Interviewer: The target is bacterial 3-dehydroquinate dehydratase: MKLLIMNGPNLNLLGQREKDIYGERSFDSYLQELKGMFPEVELDYFQSNVEGELINRIHEARGVYNGVILNAGGYTHTSVALADAIGGVQELVPVVEVHISCILAREEFRHISLIAPKCKGSVMGFGLDSYRLAILSFL

The starting antibody Fv, with heavy (HC) and light (LC) chains each numbered sequentially, is: VH: EVQLVQSGAEVKKPGSSVKVSCKASGYTSNKYIMHWVRQAPGQGLEWIGEIVPLFDLIKYNQKFKDRATLTVDKSTSTAYMELSSLRSEDTAVYYCARADLLSEDTAFRVWGQGTLVTVSS VL: DIQMTQSPSSVSASVGDRVTITCKASQSISFELAWYQQKPGKSPKLLIYKLFGLASGVPSRFSDSGSGTDFTLTISSLQPEDFATYFCQQHYKGSATFGGGTKVEIK

Backbone model:
């Protein structure tokens, strides 16, 4: 099984503030842990702050990936274009959306996900473990 | 890099209103959350409210909801906080502070220099 | 409303000391906590947001721990520029509340 993990704006900075061997922990460090937990799954990773790059990468997943795990950051609440891209590929490449926090416990504008209706499902509120739970949803 | 520059100090009489401006320098988008916070002399920080220009959403601290008005002039990238029916207890430094709408992180990352408002008879 | 109880209100310390400041929320705020530093006459400055770590330019002697309701800011070896007031802040459920502040003073 081949899955693509996609992170939107500023999520390249995401990680625990605990020390790593030579500096701060990044999402790349967590990604290696995920690969170790799921050796039977081929995990690829993409991050962009640019809406159009996220859209293009969703399109490119067709015929390549069995599923996409997407944390779109604030584009979750703002991007009709990203929602349309997800909807356009959903029959071939199901998307599971993830959020680090529970968006219903956040600002009012975050209570609505434009992308969720086009997704296979949503996982939120478990911190970094949200990604692990999203991988499990495809197995 | 965004800097927030606030209007100058003001002296007001009780019962009047004050309108503090907060202008973002450099190129900015409307994808931000603007917060207003005050600090009375010798005291801690008190959140007044927030405005989200992209969605035209405003949320006020319950304490201020009947007296505070938050607005943004998008053409000039200038936020305003107006506080009416001033009393001596409203003497404080008023700050604007900005968070990134597109980030899951909602920390107040950029702060204005503060505006002292003094209310005296 | 979520109340933030910060302690101690002040601490006297010497350069090189370890300083610990605690912040307690009246209900769980998960990991939605930030720490700010404020020097006299200046605006607050972000030090740490729990989920994203140290803000740009903040030295590694600053660290935090905790989740749910109990949070701690630690300065591992106090420096002269660290004498300031520190505030915790929650922004859970779309409103913001600050702790009362902790003034770190030279002994």
């Amino acid at each position: 099984m081949k899955l693509l993990i996609m992170n939107g704006p500023n999520l390249n900075l995401l990680g625990q503030r605990e020390k790593d061997i030579y500096g701060e922990r990044s999402f790349d460090s967590y990604l290696q842990e995920l690969k170790g937990m799921f050796p039977e799954v081929e995990l690829d990773y993409f991050q962009s702050n640019v809406e159009g790059e996220l859209i293009n990468r969703i399109h490119e997943a067709r015929g390549v990936y069995n599923g996409v795990i997407l944390n779109a950051g604030g584009y979750t609440h703002t991007s009709v274009a990203l929602a349309d891209a997800i909807g356009g590929v959903q029959e071939l490449v199901p998307v599971v959306e993830v959020h680090i926090s529970c968006i219903l416990a956040r600002e009012e504008f975050r209570h609505i996900s434009l992308i969720a209706p086009k997704c296979k499902g949503s996982v939120m509120g478990f911190g970094l473990d949200s990604y692990r739970l999203a991988i499990l949803s495809f197995l | 890099e965004v800097q927030l520059v606030q209007s100058g100090a003001e002296v007001k009489k009780p019962g009047s209103s004050v309108k503090v401006s907060c202008k973002a320098s450099g190129y900015t988008s409307n994808k931000y959350i603007m917060h207003w916070v005050r600090q009375a002399p010798g005291q801690g920080l008190e959140w007044i409210g927030e405005i989200v220009p992209l969605f035209d959403l405003i949320k006020y601290n319950q304490k201020f909801k009947d007296r505070a008005t938050l607005t943004v002039d998008k053409s000039t990238s200038t936020a305003y906080m107006e506080l009416s029916s001033l009393r001596s207890e409203d003497t404080a430094v008023y700050y604007c502070a900005r968070a990134d709408l597109l980030s899951e992180d909602t920390a107040f990352r950029v702060w204005g220099q503060g505006t002292l408002v003094t209310v005296s008879s | 409303d979520i109340q933030m109880t910060q302690s101690p209100s002040s601490v006297s310390a010497s350069v090189g000391d370890r300083v610990t400041i605690t912040c307690k929320a009246s209900q769980s705020i998960s990991f939605e906590l930030a720490w700010y530093q404020q020097k006299p006459g200046k605006s607050p400055k972000l030090l740490i947001y729990k989920l994203f770590g140290l803000a740009s330019g903040v030295p590694s002697r600053f660290s935090d721990s905790g989740s749910g309701t109990d949070f701690t800011l630690t300065i591992s070896s106090l420096q002269p520029e660290d004498f300031a007031t520190y505030f915790c802040q929650q922004h859970y459920k779309g409103s913001a509340t600050f702790g009362g502040g902790t003034k770190v003073e030279i002994k």

Every structure and effect on binding here is a computed prediction, not a measurement.

What happens to binding with HC Ile33Leu, Leu102Lys and Ser103Thr?

Designer: It probably deteriorates sharply. Originally, HC Ile33 rests against target Glu107 and Phe109, HC Leu102 against target Pro9, Gly74 and Tyr75, and HC Ser103 against target Asn10. The variant cannot be placed reliably. Lysine's charge may suit the leucine's largely nonpolar surroundings poorly, but any of the three mutations could be responsible.

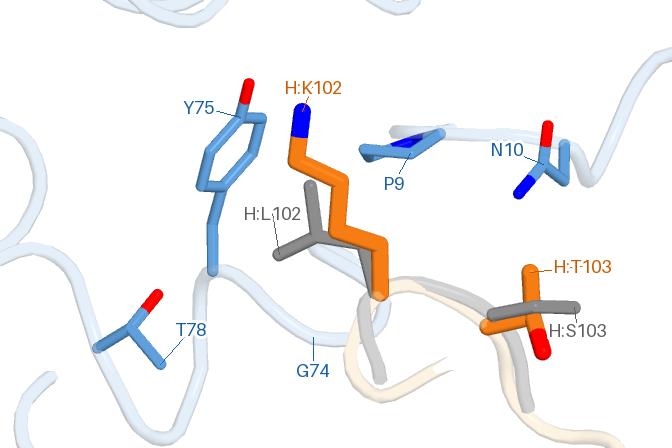
HC Leu102Lys and Ser103Thr near target Pro9, Asn10 and Tyr75, with old side chains gray, new ones orange and target residues blue. Here and below, any dashes link polar atoms that lie close in one sampled model; a bond that most other predictions lack is treated as absent in the text.

Interviewer: With HC Asp100Gln and Glu104Gln plus LC Lys50Tyr, would the binder hold on more firmly?

Designer: No, less firmly, by prediction. Both glutamines keep their predecessors' hydrogen bonds, and LC Tyr50 removes a positive charge beside target Arg17, although LC Phe31 loses target Ile100. The contacts don't clearly explain the decline. The starting design remains the current lead.

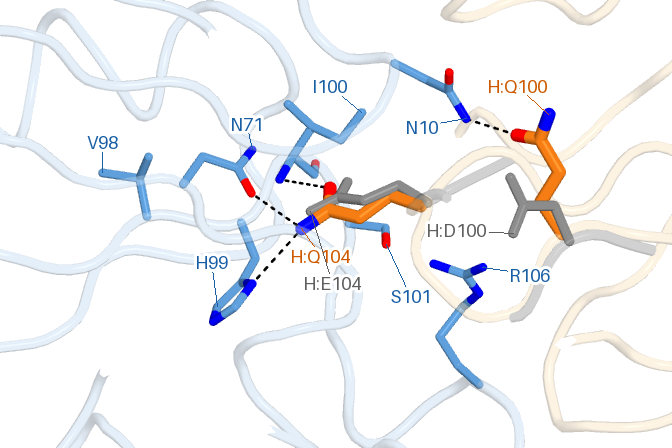
HC Glu104Gln and Asp100Gln among target Asn10, Asn71, His99 and Arg106.

Interviewer: Would HC Leu54Phe and Leu57Phe with LC Glu32Tyr leave binding unaffected?

Designer: No, predicted binding rises, making this the current lead. LC Glu32 only grazes target Ser101, whereas tyrosine lies against target Ser101, Ala105 and Arg106 and hydrogen-bonds to the Cys102 backbone. HC Phe54 makes fuller contact with target Thr78, while HC Phe57 keeps leucine's partners, target Glu108 and Phe109. The larger rings plausibly fill gaps, though their contributions cannot be separated.

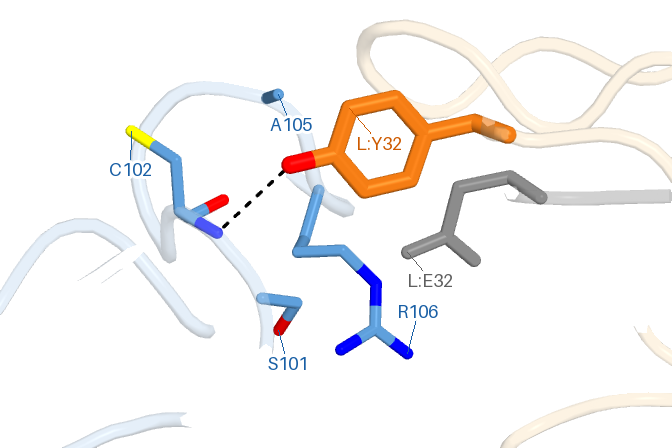
LC Glu32Tyr beside target Ser101, Cys102, Ala105 and Arg106.

Interviewer: Do HC Lys31Tyr and Glu50His with LC Phe52Met improve recognition?

Designer: Yes, modelled recognition improves, and all three join the current lead. HC Tyr31 settles against target Thr78, where lysine has no steady contact. HC His50 removes a negative charge near target Glu107, which may relieve repulsion. LC Met52 touches target Leu14, as phenylalanine does. The HC mutations offer the likelier explanations, but neither is isolated.

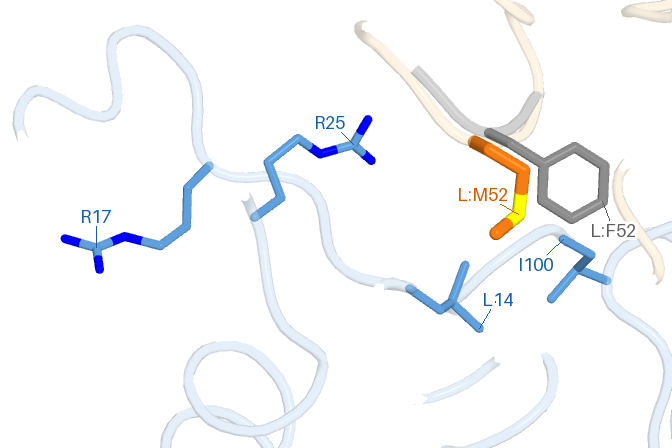
LC Phe52Met near target Leu14, Arg17 and Ile100.

Interviewer: Would you keep or drop a variant with HC Tyr31Gly and Leu102Ile plus LC Gly53Tyr?

Designer: Drop it; computed binding suffers badly. HC Gly31 has no side chain to reach target Thr78. HC Ile102 keeps the backbone hydrogen bond with target Gly74 but stops packing against it. LC Tyr53 gains contacts with target Leu13 and Leu14, yet the whole binder shifts, so those gains may come at the expense of fit elsewhere.

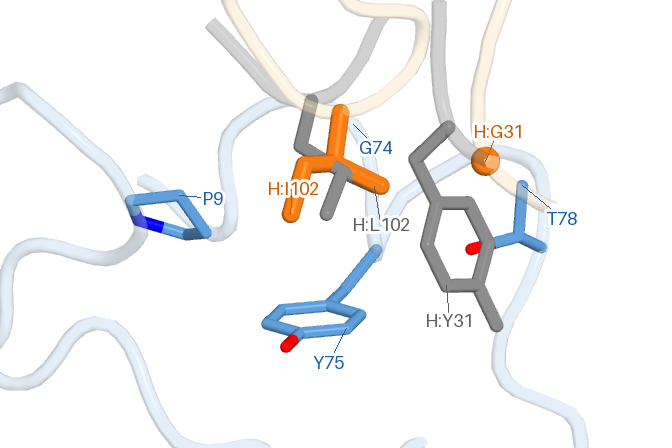
HC Leu102Ile and Tyr31Gly with target Pro9, Gly74, Tyr75 and Thr78.

Interviewer: Should HC Phe57Lys bind worse than the current lead?

Designer: No, it is expected to bind about equally, and the current lead stands. The ring's packing against target Glu108 and Phe109 gives way to a glancing contact with Glu108. Elsewhere, LC Tyr32 and Tyr49 gain contacts with target Arg106. Either the ring contributes little or these adjustments compensate.

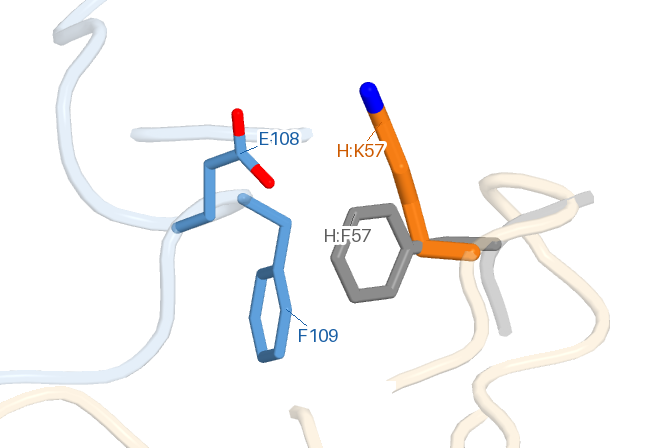
HC Phe57Lys beside target Glu108 and Phe109.

Interviewer: What happens when the binder carries HC Lys59Arg with LC Leu54Gln and Ser56Asn?

Designer: Binding probably stays level, so nothing from this round carries forward. HC Arg59 preserves lysine's positive charge and its salt bridge to target Glu108. Neither LC position contacts the target steadily, before or after.

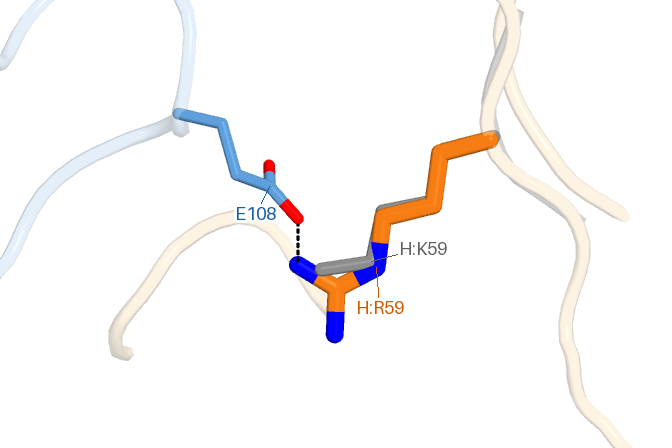
HC Lys59Arg beside target Glu108.

Interviewer: Would HC Ile33Pro with LC Ser56Arg and Gly94Leu give a firmer hold?

Designer: No, the predicted hold is far weaker, and no trustworthy arrangement of the complex emerges. In the current lead, HC Ile33 meets target Phe109, LC Gly94 skims target Arg106 and Glu107, and LC Ser56 has no steady partner. Proline might distort the backbone, or leucine might crowd the space glycine leaves.

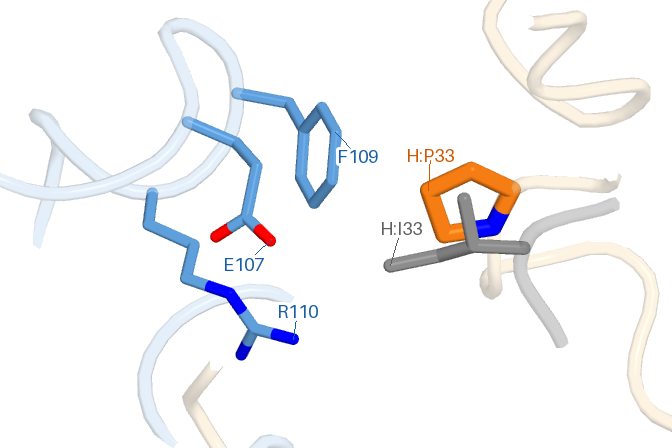
HC Ile33Pro, overlaid on the earlier design's pose, near target Glu107, Phe109 and Arg110.

Interviewer: Is binding unaffected by HC Leu101Ala and Thr106Asn with LC Leu51Ser?

Designer: No, it is predicted to drop. HC Ala101 retains contact with target Phe109 and Arg110, and HC Asn106 gains hydrogen bonds to target Arg106 and Glu107. However, LC Ser51 scarcely reaches target Ile100 and Ser101, which leucine covers, and HC Phe54 loses target Thr78. Trimming two leucines may cost more nonpolar packing than the new bonds repay.

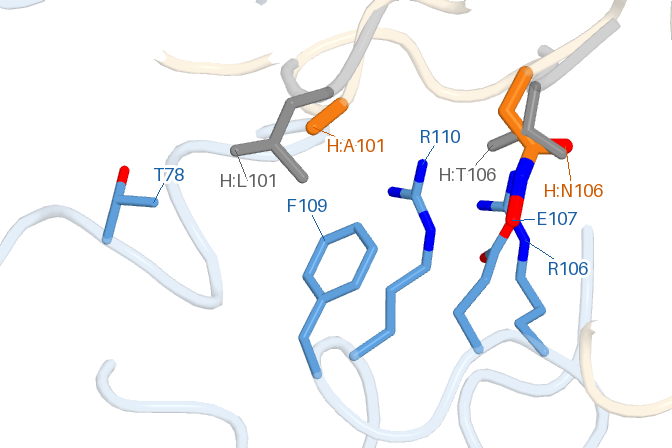
HC Leu101Ala and Thr106Asn among target Arg106, Glu107, Phe109 and Arg110.

Interviewer: Does HC Ser103Tyr improve recognition?

Designer: Yes, computed recognition improves, and this becomes the current lead. Serine only brushes target Pro9 and Asn10; tyrosine lies against both, and its backbone hydrogen-bonds to target Arg110. This lone mutation earns the credit, probably because its broad ring covers surface that serine leaves open. The gain comes even though HC Lys59 loses its salt bridge to target Glu108 and HC Asp100 its hydrogen bond to target Asn10.

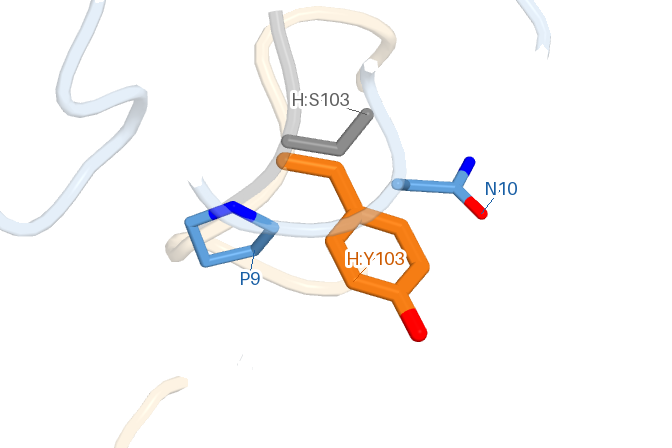
HC Ser103Tyr beside target Pro9 and Asn10.

Interviewer: Would you keep or drop HC Tyr31Leu and Leu101Gln with LC Tyr92Arg?

Designer: Drop them; predicted binding falls steeply. HC Leu31 hardly reaches target Thr78, HC Gln101 loses target Phe109 and Arg110, and LC Arg92 trades packing against target Ala105 for a backbone hydrogen bond to target Arg106. The binder also repositions. Losing packing at three sites together is a plausible cause.

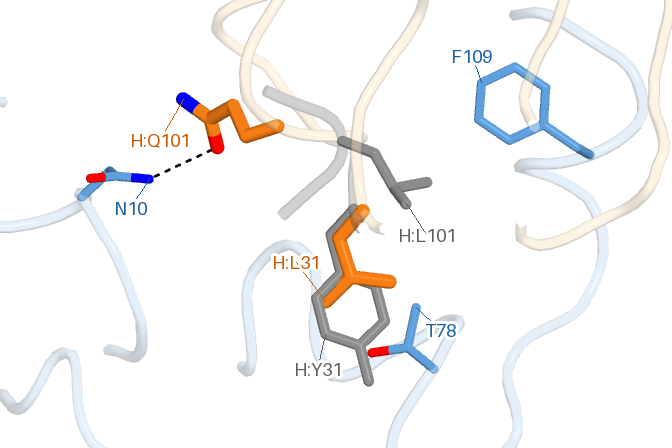
HC Leu101Gln and Tyr31Leu with target Asn10, Thr78 and Phe109.

Interviewer: Should LC Leu51Val bind worse than the current lead?

Designer: No, about the same in the predictions, so leucine stays. Valine keeps target Ile100 but lets go of target Ser101, which LC Phe31 picks up. A smaller nonpolar side chain seems sufficient here.

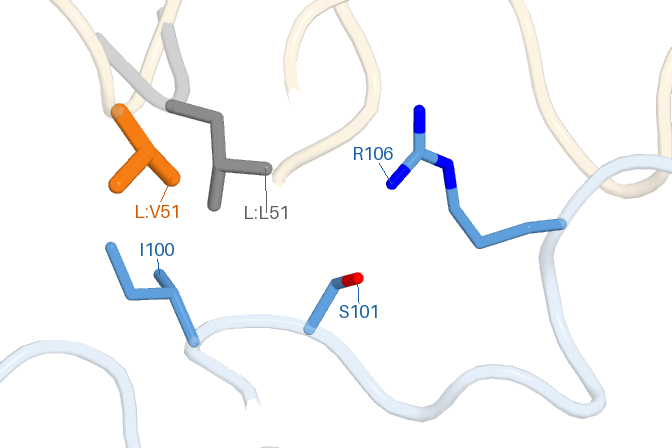
LC Leu51Val near target Ile100, Ser101 and Arg106.

Interviewer: What happens with HC Ile33Arg and Phe57Arg plus LC Leu54His?

Designer: Binding probably deteriorates greatly. HC Arg33 and Arg57 form salt bridges with target Glu107 and Glu108, respectively, but both positions lose target Phe109, as does HC Val52, and the binder shifts. LC His54, like leucine, merely grazes target Arg17. Since lysine is tolerated at HC 57, suspicion falls more on HC 33 or on the combined uncovering of target Phe109.

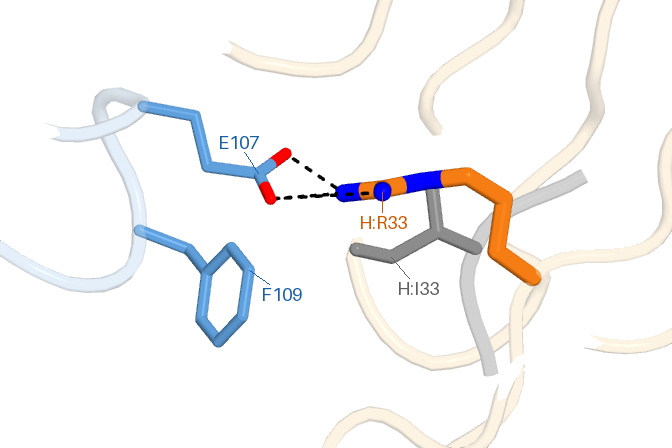
HC Ile33Arg beside target Glu107 and Phe109.

Interviewer: Would the binder hold on more firmly with HC Phe55Val?

Designer: No, less firmly, as modelled. Phenylalanine spans target His77, Thr78 and Phe109, while valine only just reaches Phe109. HC Phe57 loses that target ring too. Valine is still nonpolar, so this single mutation suggests that size and shape matter here.

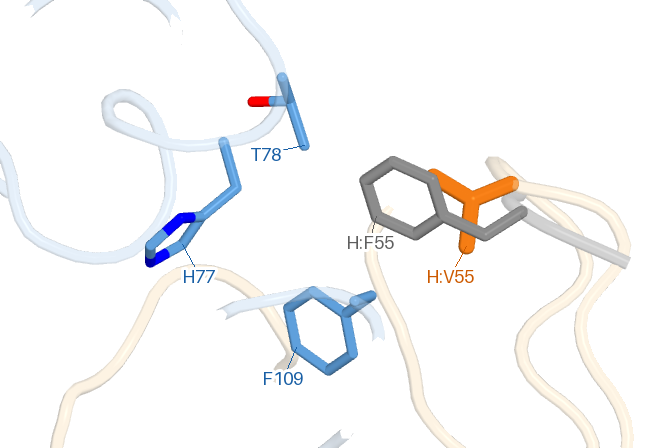
HC Phe55Val near target His77, Thr78 and Phe109.

Interviewer: Which design comes out best overall?

Designer: The one carrying HC Lys31Tyr, Glu50His, Leu54Phe, Leu57Phe and Ser103Tyr with LC Glu32Tyr and Phe52Met. It is predicted to bind far better than the start, with a confidently modelled interface.

Its sequence is: VH: EVQLVQSGAEVKKPGSSVKVSCKASGYTSNYYIMHWVRQAPGQGLEWIGHIVPFFDFIKYNQKFKDRATLTVDKSTSTAYMELSSLRSEDTAVYYCARADLLYEDTAFRVWGQGTLVTVSS VL: DIQMTQSPSSVSASVGDRVTITCKASQSISFYLAWYQQKPGKSPKLLIYKLMGLASGVPSRFSDSGSGTDFTLTISSLQPEDFATYFCQQHYKGSATFGGGTKVEIK

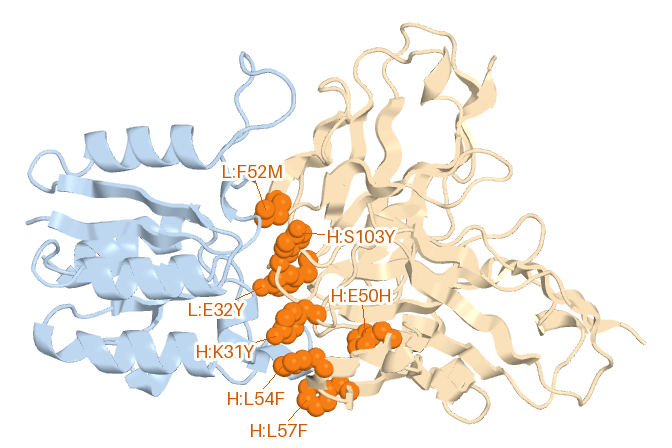
The final complex, with the target pale blue, the binder pale orange and side chains that differ from the start as orange spheres.

Interviewer: What does this target want from a binder?

Designer: The predictions favor broad aromatic and nonpolar packing. The clearest evidence is for tyrosine at HC 103, against target Pro9 and Asn10, and phenylalanine at HC 55, which surrounds target Phe109 together with HC Ile33, Val52 and Leu101. Grouped mutations also support rings at HC 31 and 54 against target Thr78, tyrosine at LC 32 along the target's Ser101 to Arg106 loop, and no negative charge at HC 50.

They favor retaining HC Leu102 against target Pro9, Gly74 and Tyr75, and the hydrogen-bonding HC Glu104. HC 57 and LC 51 allow some latitude. Avoid shrinking HC Phe55 or trading packing around target Phe109 for salt bridges. Be wary, too, of replacing HC Ile33, Leu101 or Leu102: every such variant is predicted to bind worse, though each also carries other mutations.